# Shaping a nanobody against a Pseudomonas IscU-like protein

The target was an IscU-like protein from Pseudomonas, possibly a single domain of it: MLSELYSSKIREFAERSLPTPQCEPTAETSLENIFCGDRVTIRVSLRDGVYRDLNGSVDGCLLCRAAMAWLLKNGEGLAPEAAMRLLADVSAFLEGGLAAVDMPWHELEMFSPLIAHRSRRKCVLLPFKALAQVGQARQS

The starting binder was a nanobody of 114 residues: QVQLVETGGGLVQPGGSLRLSCTASGFPVFYFIMTWYRQAPGKQRELVAVIEALGDDTNYTDSVRGRFTISRDNTKNMVYLQMNSLKPEDTAVYYCNVAGRDSWGQGTQVTVSS

Structure prediction before any mutation:
Amino acid sequence: MLSELYSSKIREFAERSLPTPQCEPTAETSLENIFCGDRVTIRVSLRDGVYRDLNGSVDGCLLCRAAMAWLLKNGEGLAPEAAMRLLADVSAFLEGGLAAVDMPWHELEMFSPLIAHRSRRKCVLLPFKALAQVGQARQS
Amino acid sequence: QVQLVETGGGLVQPGGSLRLSCTASGFPVFYFIMTWYRQAPGKQRELVAVIEALGDDTNYTDSVRGRFTISRDNTKNMVYLQMNSLKPEDTAVYYCNVAGRDSWGQGTQVTVSS
Repeated sequence: MLSELYSSKIREFAERSLPTPQCEPTAETSLENIFCGDRVTIRVSLRDGVYRDLNGSVDGCLLCRAAMAWLLKNGEGLAPEAAMRLLADVSAFLEGGLAAVDMPWHELEMFSPLIAHRSRRKCVLLPFKALAQVGQARQS
Repeated sequence: QVQLVETGGGLVQPGGSLRLSCTASGFPVFYFIMTWYRQAPGKQRELVAVIEALGDDTNYTDSVRGRFTISRDNTKNMVYLQMNSLKPEDTAVYYCNVAGRDSWGQGTQVTVSS
């Protein structure tokens, strides 16, 4: 059962190095799942209404690391509203699959085994929550 | 790998129409602000049209407003630029991009001449 969660694609993303900061961020947020101890930090420069220089760190399980690496690779250029919508779409996908939501970002179907694993969904969602929240933070 | 490929350019008479297509791969255009730019010989690249993420809100530079229409097909993952009432001044290479991205494709040539 859990061996299905260790697909080659998930392991590939979980092993990827995360971007490091290149300049001072305009926003930063950290989130923790207090039940499993996963922790993510996302830093961004919000420029012209979109995320730039997206970077961060993760201390967490394989699934959290895979989701974080995927998100930091693909989240550049999103506006905060789009990050919020992406969180909603991934949440709905993990609850009910493609029957529950039209998921246009097909690579995220690598997490489809988590539809059957309610407690593990939070591992995948934590980075998406952090990305949505960082766009709501007050800019310095 | 993220790619944007522009097609649909060509030679057209003044007053004519063309539809440009932008095929995106590696990401869904639905979540992103998508743009068309153009660059005439010897000039800087300039913004032509914008379509907002998640919806159908659009904006245009003044010289094309009322003549050009940007649109998106999320099922086909494509962005279009319908160009009507073309003028010689519209002659340029046209580029599709994600807002804020610094990387450009080859573009598609539009030539409006008698």

The site combined a helical face on the target (Glu81, Ala82, Arg85, Leu86 and Asp89), a loop carrying Pro104 and Trp105, the stretch from Asn74 to Ala79, and a patch formed by Asp48, Val50 and Arg52. The nanobody met it mainly through CDR1, its first binding loop, with smaller contributions from CDR2 and CDR3. Residues are numbered sequentially along each chain, not by an antibody scheme.

All the structures and binding effects described here came from computer prediction, not from laboratory measurement. Each mutant carried one change and was compared with the template, meaning the best design up to that point.

## CDR3 beside the target's Arg52

The first mutant had glutamate in place of Gly100, and was predicted to bind far more weakly than the template. The glycine's backbone had formed a hydrogen bond with the target's Arg52. Glutamate might seem a natural partner for an arginine, but it only grazed that residue, and the backbone bond passed to the binder's Ala99. Glycine can adopt backbone shapes that other residues find costly, so the loop may have depended on its flexibility or small size.

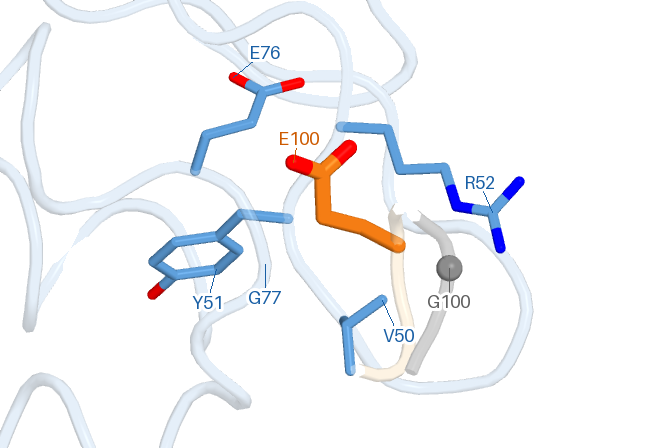
Glutamate (orange) in place of Gly100 (gray), with the target's residues in blue, including Val50, Arg52, Glu76 and Gly77. Throughout, dashed lines are the polar contacts of just the one model drawn; the description keeps to bonds found in a majority of the models.

## CDR1 and CDR2 against the helix and Trp105

With methionine in place of Phe32, the modelled interface was much worse. The phenylalanine had rested against the target's Gly77, Leu78 and Trp105. Methionine kept Leu78 and Trp105 but no longer reached Gly77. A glycine leaves the backbone exposed, and a flat ring can plausibly cover such a surface better than a thin, flexible chain.

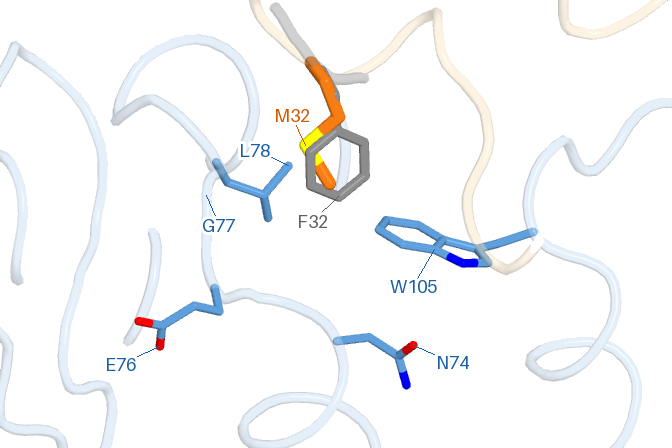
Methionine in place of Phe32, near the target's Gly77, Leu78 and Trp105.

Leucine in place of Tyr31 was likely a major setback. The tyrosine had been the best-connected residue in the binder, lying against the target's Arg85, Leu86, Pro104 and Trp105 and hydrogen bonding to Asp89. The mutant could not be placed on the target with confidence, so its contacts are unknown. Leucine is hydrophobic, but it lacks the reach, ring and polar tip that presumably let tyrosine bridge helix and loop.

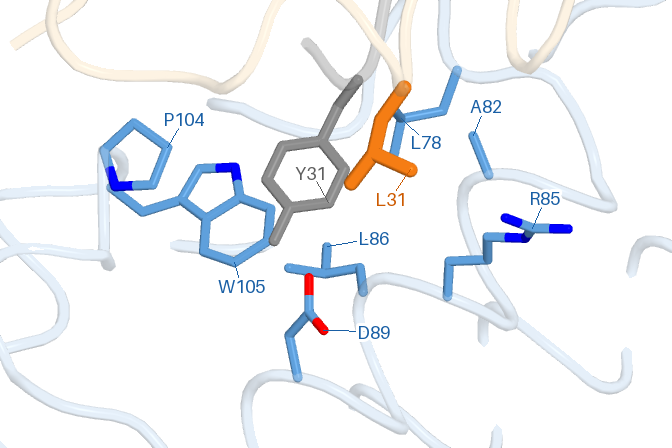
Leucine in place of Tyr31, with the target's Arg85, Leu86, Asp89, Pro104 and Trp105.

The mutant with phenylalanine in place of Leu54, modelled with the target, appeared to be a far weaker binder. This CDR2 position touched the target's Glu81, Ala82 and Arg85 both before and after the change. The visible loss was nearby, where the binder's Phe30 came away from Arg85. The larger ring may have disturbed the fit around that arginine, though the lost contact alone need not explain so large a drop.

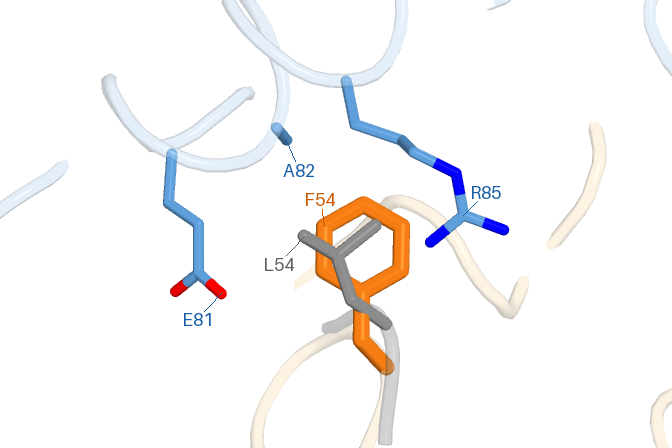
Phenylalanine in place of Leu54, beside the target's Glu81, Ala82 and Arg85.

When leucine was introduced in place of Phe32, the predicted complex was much weaker. Of the ring's partners on the target, leucine kept only Leu78, giving up Gly77 and Trp105. The whole nanobody also shifted. Its Pro28 left the target's Pro104 and Trp105, its Phe27 picked up Trp70 and Asn74, and its Gln1 made a backbone-to-backbone hydrogen bond with Lys73. These new contacts evidently did not compensate. Together with the methionine result, this suggested that position 32 needed a broad ring as well as hydrophobicity.

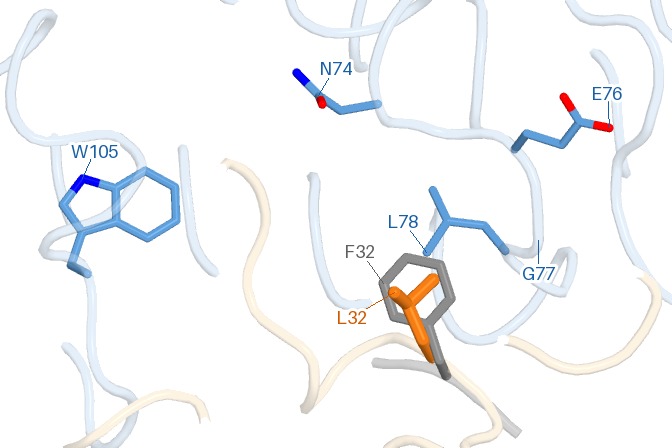
Leucine in place of Phe32, with the target's Asn74, Gly77, Leu78 and Trp105.

## CDR1 near the target's Val50

With glutamate in place of Ile33, the expected affinity fell steeply. The isoleucine had only brushed the target's Val50, yet the mutant had no dependable predicted position on the target. So light a contact does not explain the result. A charge beside a hydrophobic valine may have been costly, or the isoleucine may have helped to support the binder's own loops.

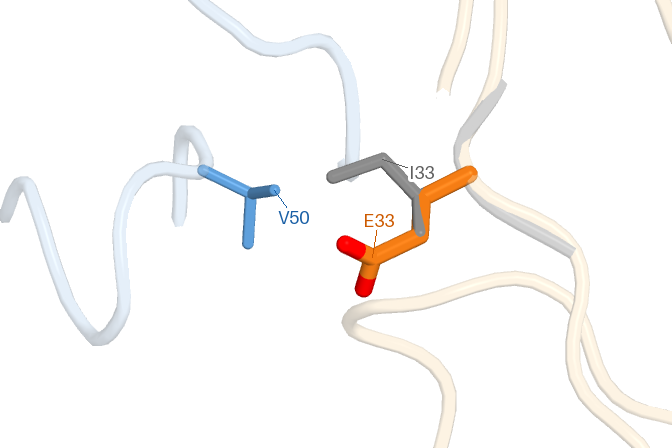
Glutamate in place of Ile33, laid onto the template's pose next to the target's Val50.

## CDR1 between Asp89 and the Pro104 loop

Another mutant carried arginine in place of Tyr31, and its computed binding was far weaker than the template's. No trustworthy arrangement of the complex emerged to replace the tyrosine's contacts. In principle, arginine could have paired with the target's Asp89. However, it would also have brought a positive charge close to Arg85 and removed the ring that lay against Leu86, Pro104 and Trp105, either of which could have hurt.

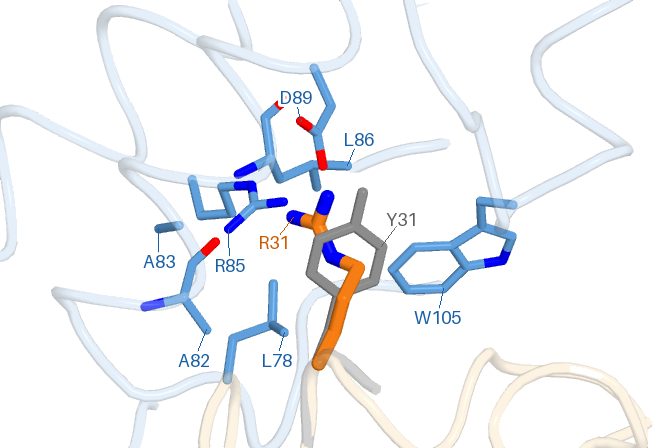
Arginine in place of Tyr31, laid onto the template's pose among the target's Arg85, Leu86, Asp89 and Trp105.

For the mutant with phenylalanine in place of Tyr31, the predicted interface was far poorer. Again, the binding mode was too uncertain to read contacts from. The comparison was informative because phenylalanine keeps the ring and lacks only the hydroxyl, the group suited to bonding with the target's Asp89. That pointed to the hydrogen bond as an important part of the tyrosine's role.

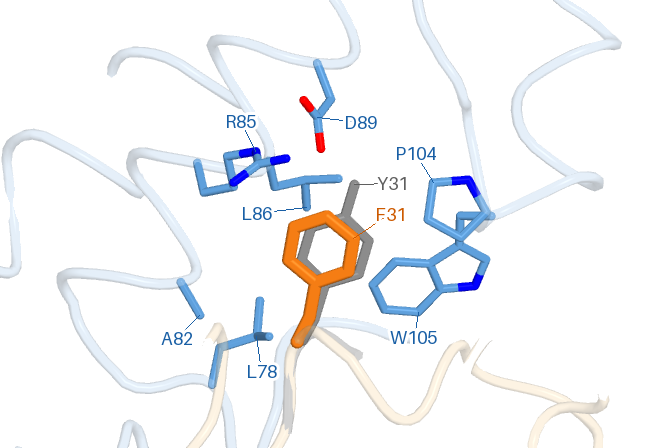
Phenylalanine in place of Tyr31, laid onto the template's pose near the target's Leu86, Asp89, Pro104 and Trp105.

Valine in place of Pro28 was probably a large step backward. The proline had nestled against the target's Pro104 and Trp105, whereas the valine mutant never settled into a convincing complex. The two residues are similar in size, but proline restricts the backbone and offers a compact ring that sits well on aromatic faces. Either property may have helped CDR1 to fit.

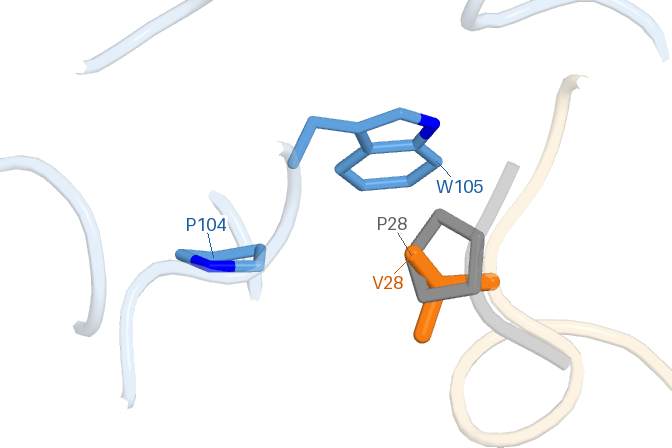
Valine in place of Pro28, beside the target's Pro104 and Trp105.

Modelled with arginine in place of Pro28, the nanobody seemed a much weaker binder. Arginine still touched the target's Pro104 and Trp105, so the identity of the partners did not account for the loss. Both replacements removed proline's constraint on the backbone, which suggested that this position helped to shape the loop.

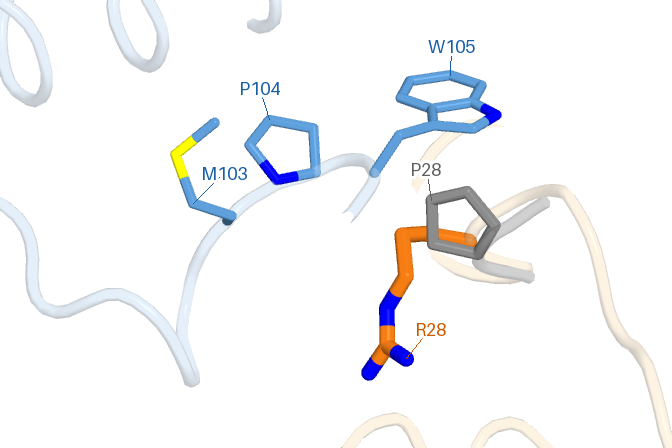
Arginine in place of Pro28, with the target's Met103, Pro104 and Trp105.

Once glycine stood in place of Tyr31, the computed complex was far weaker. Removing the side chain took away both the ring that spanned the helix and the Pro104 loop and the hydroxyl that could reach Asp89. As with leucine, arginine and phenylalanine, the nanobody could not be positioned reliably. The simplest reading was that this spot required ring and hydroxyl together.

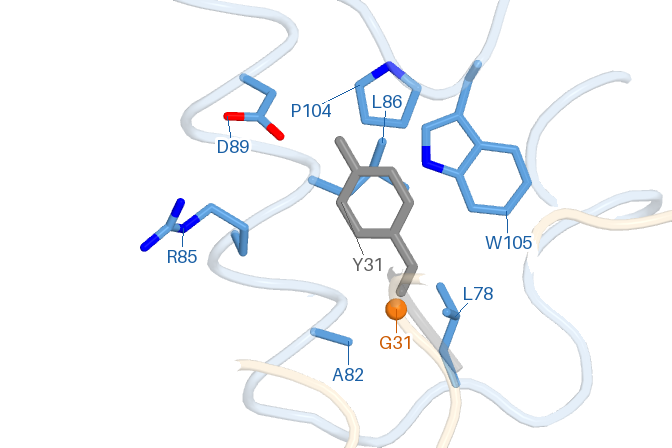
Glycine in place of Tyr31, with the target's Arg85, Leu86, Asp89, Pro104 and Trp105.

## The edge of the interface in CDR2 and CDR1

With asparagine in place of Asp56, the predicted affinity rose. Neither residue made a lasting contact with the target, so direct contacts did not explain the gain. The change removed a negative charge while keeping nearly the same shape, which might have eased longer-range repulsion from acidic target residues or altered the conformation of CDR2. This mutant became the template, and Asn56 was carried forward.

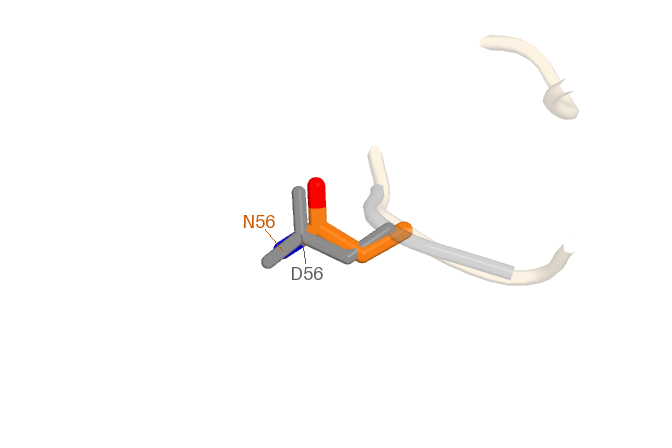
Asparagine in place of Asp56, with no target residue close enough to be drawn.

The next mutant had isoleucine in place of Phe30, and was predicted to bind about as strongly as the new template. There, the phenylalanine touched the target's Arg85 and Pro104, while isoleucine kept only Pro104. The contact between the ring and Arg85 therefore seemed dispensable, at least with another hydrophobic side chain in its stead. With no clear gain, the template kept Phe30.

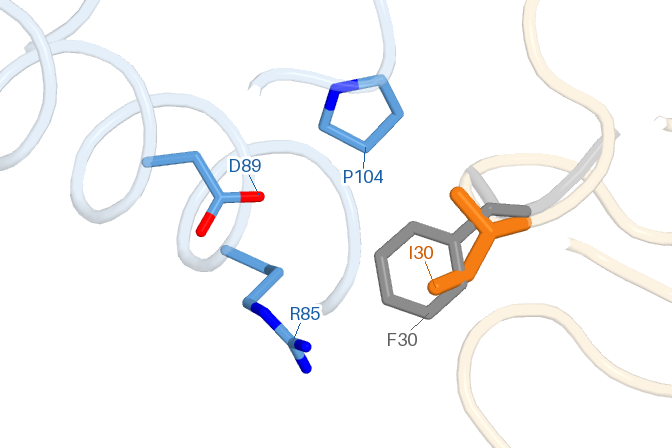
Isoleucine in place of Phe30, near the target's Arg85, Asp89 and Pro104.

## CDR3 along Asp48, Val50 and Arg52

For the mutant with arginine in place of Ala99, the modelled interface was better. The alanine had made only glancing contact with the target's Val50 and Gly77. Arginine lay against Val50 and Asp48 and formed a hydrogen bond with the backbone of Asp48. Its long side chain probably suited the patch by offering a nonpolar stem to the valine and a hydrogen-bonding tip farther out. The acidic Asp48 may also have favored a positive neighbor, although the bond seen was to its backbone. Arg99 joined Asn56 in the template.

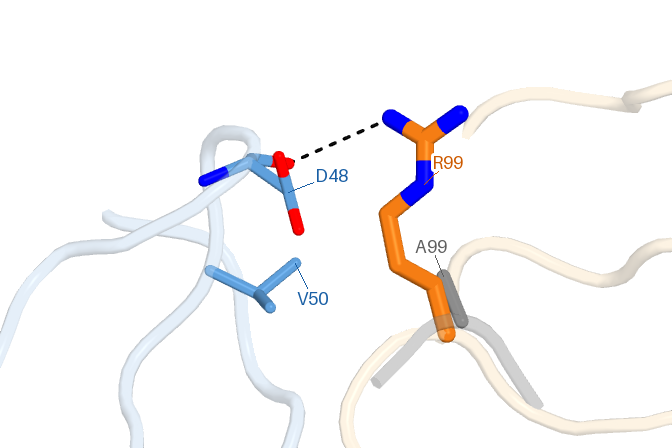
Arginine in place of Ala99, with the target's Asp48 and Val50.

Methionine in place of Gly100 was likely a setback. In this template, the glycine only skimmed the target's Val50, Arg52 and Glu76. Methionine settled against Asp48, Val50 and Arg52 and made a backbone hydrogen bond to Arg52, so the added contacts gave no hint of the decline. As with glutamate earlier, a side chain here may have strained a loop that preferred glycine. The template kept Gly100.

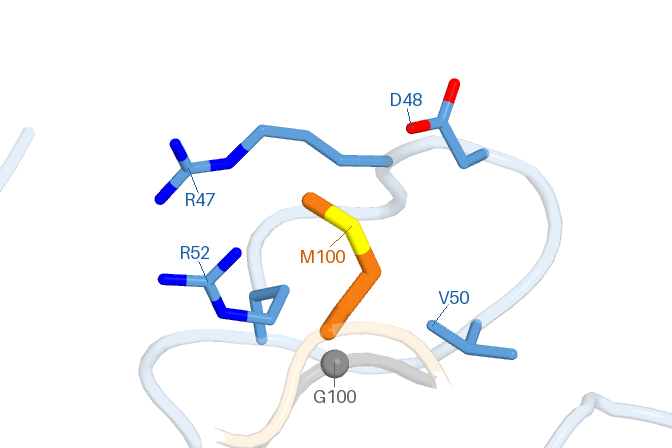
Methionine in place of Gly100, near the target's Arg47, Asp48, Val50 and Arg52.

## The design and its interface

The best design combined asparagine in place of Asp56 with arginine in place of Ala99: QVQLVETGGGLVQPGGSLRLSCTASGFPVFYFIMTWYRQAPGKQRELVAVIEALGNDTNYTDSVRGRFTISRDNTKNMVYLQMNSLKPEDTAVYYCNVRGRDSWGQGTQVTVSS

It was predicted to bind far better than the starting nanobody, with a confidently modelled interface. Pro28, Tyr31, Phe32 and Leu54 kept their original partners, and Ile33 now rested on the target's Val50. In CDR3, Arg99 engaged Asp48 and Val50, while the unchanged Arg101 hydrogen bonded to the backbone of the target's Asn74 and Glu76.

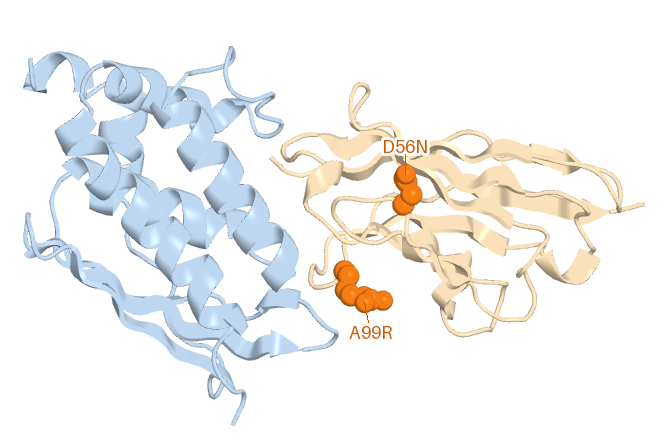
The whole final complex, with the target in pale blue, the binder in pale orange and the changed side chains, Asn56 and Arg99, as orange spheres.

## What this target wants from a binder

The predictions favored a closely fitted CDR1 around the target's Trp105. That meant tyrosine at binder position 31, with its ring between helix and loop and its hydroxyl toward Asp89, phenylalanine at 32 to cover Gly77, Leu78 and Trp105, and proline at 28 against Pro104 and Trp105. Position 30 was more forgiving, accepting either phenylalanine or isoleucine.

Around that core, they favored isoleucine at 33 beside Val50, leucine at 54 against the helix, neutral asparagine over aspartate at 56, and a long arginine at 99 reaching Asp48, followed by glycine at 100.

They weighed against replacing Pro28 or Tyr31, trading the ring at 32 for a nonaromatic chain, putting an acid at 33, enlarging 54 to phenylalanine, and placing glutamate or methionine at 100. Keeping or even adding contacts did not guarantee stronger predicted binding, so a side chain's likely effect on its own loop deserves as much attention as what it touches.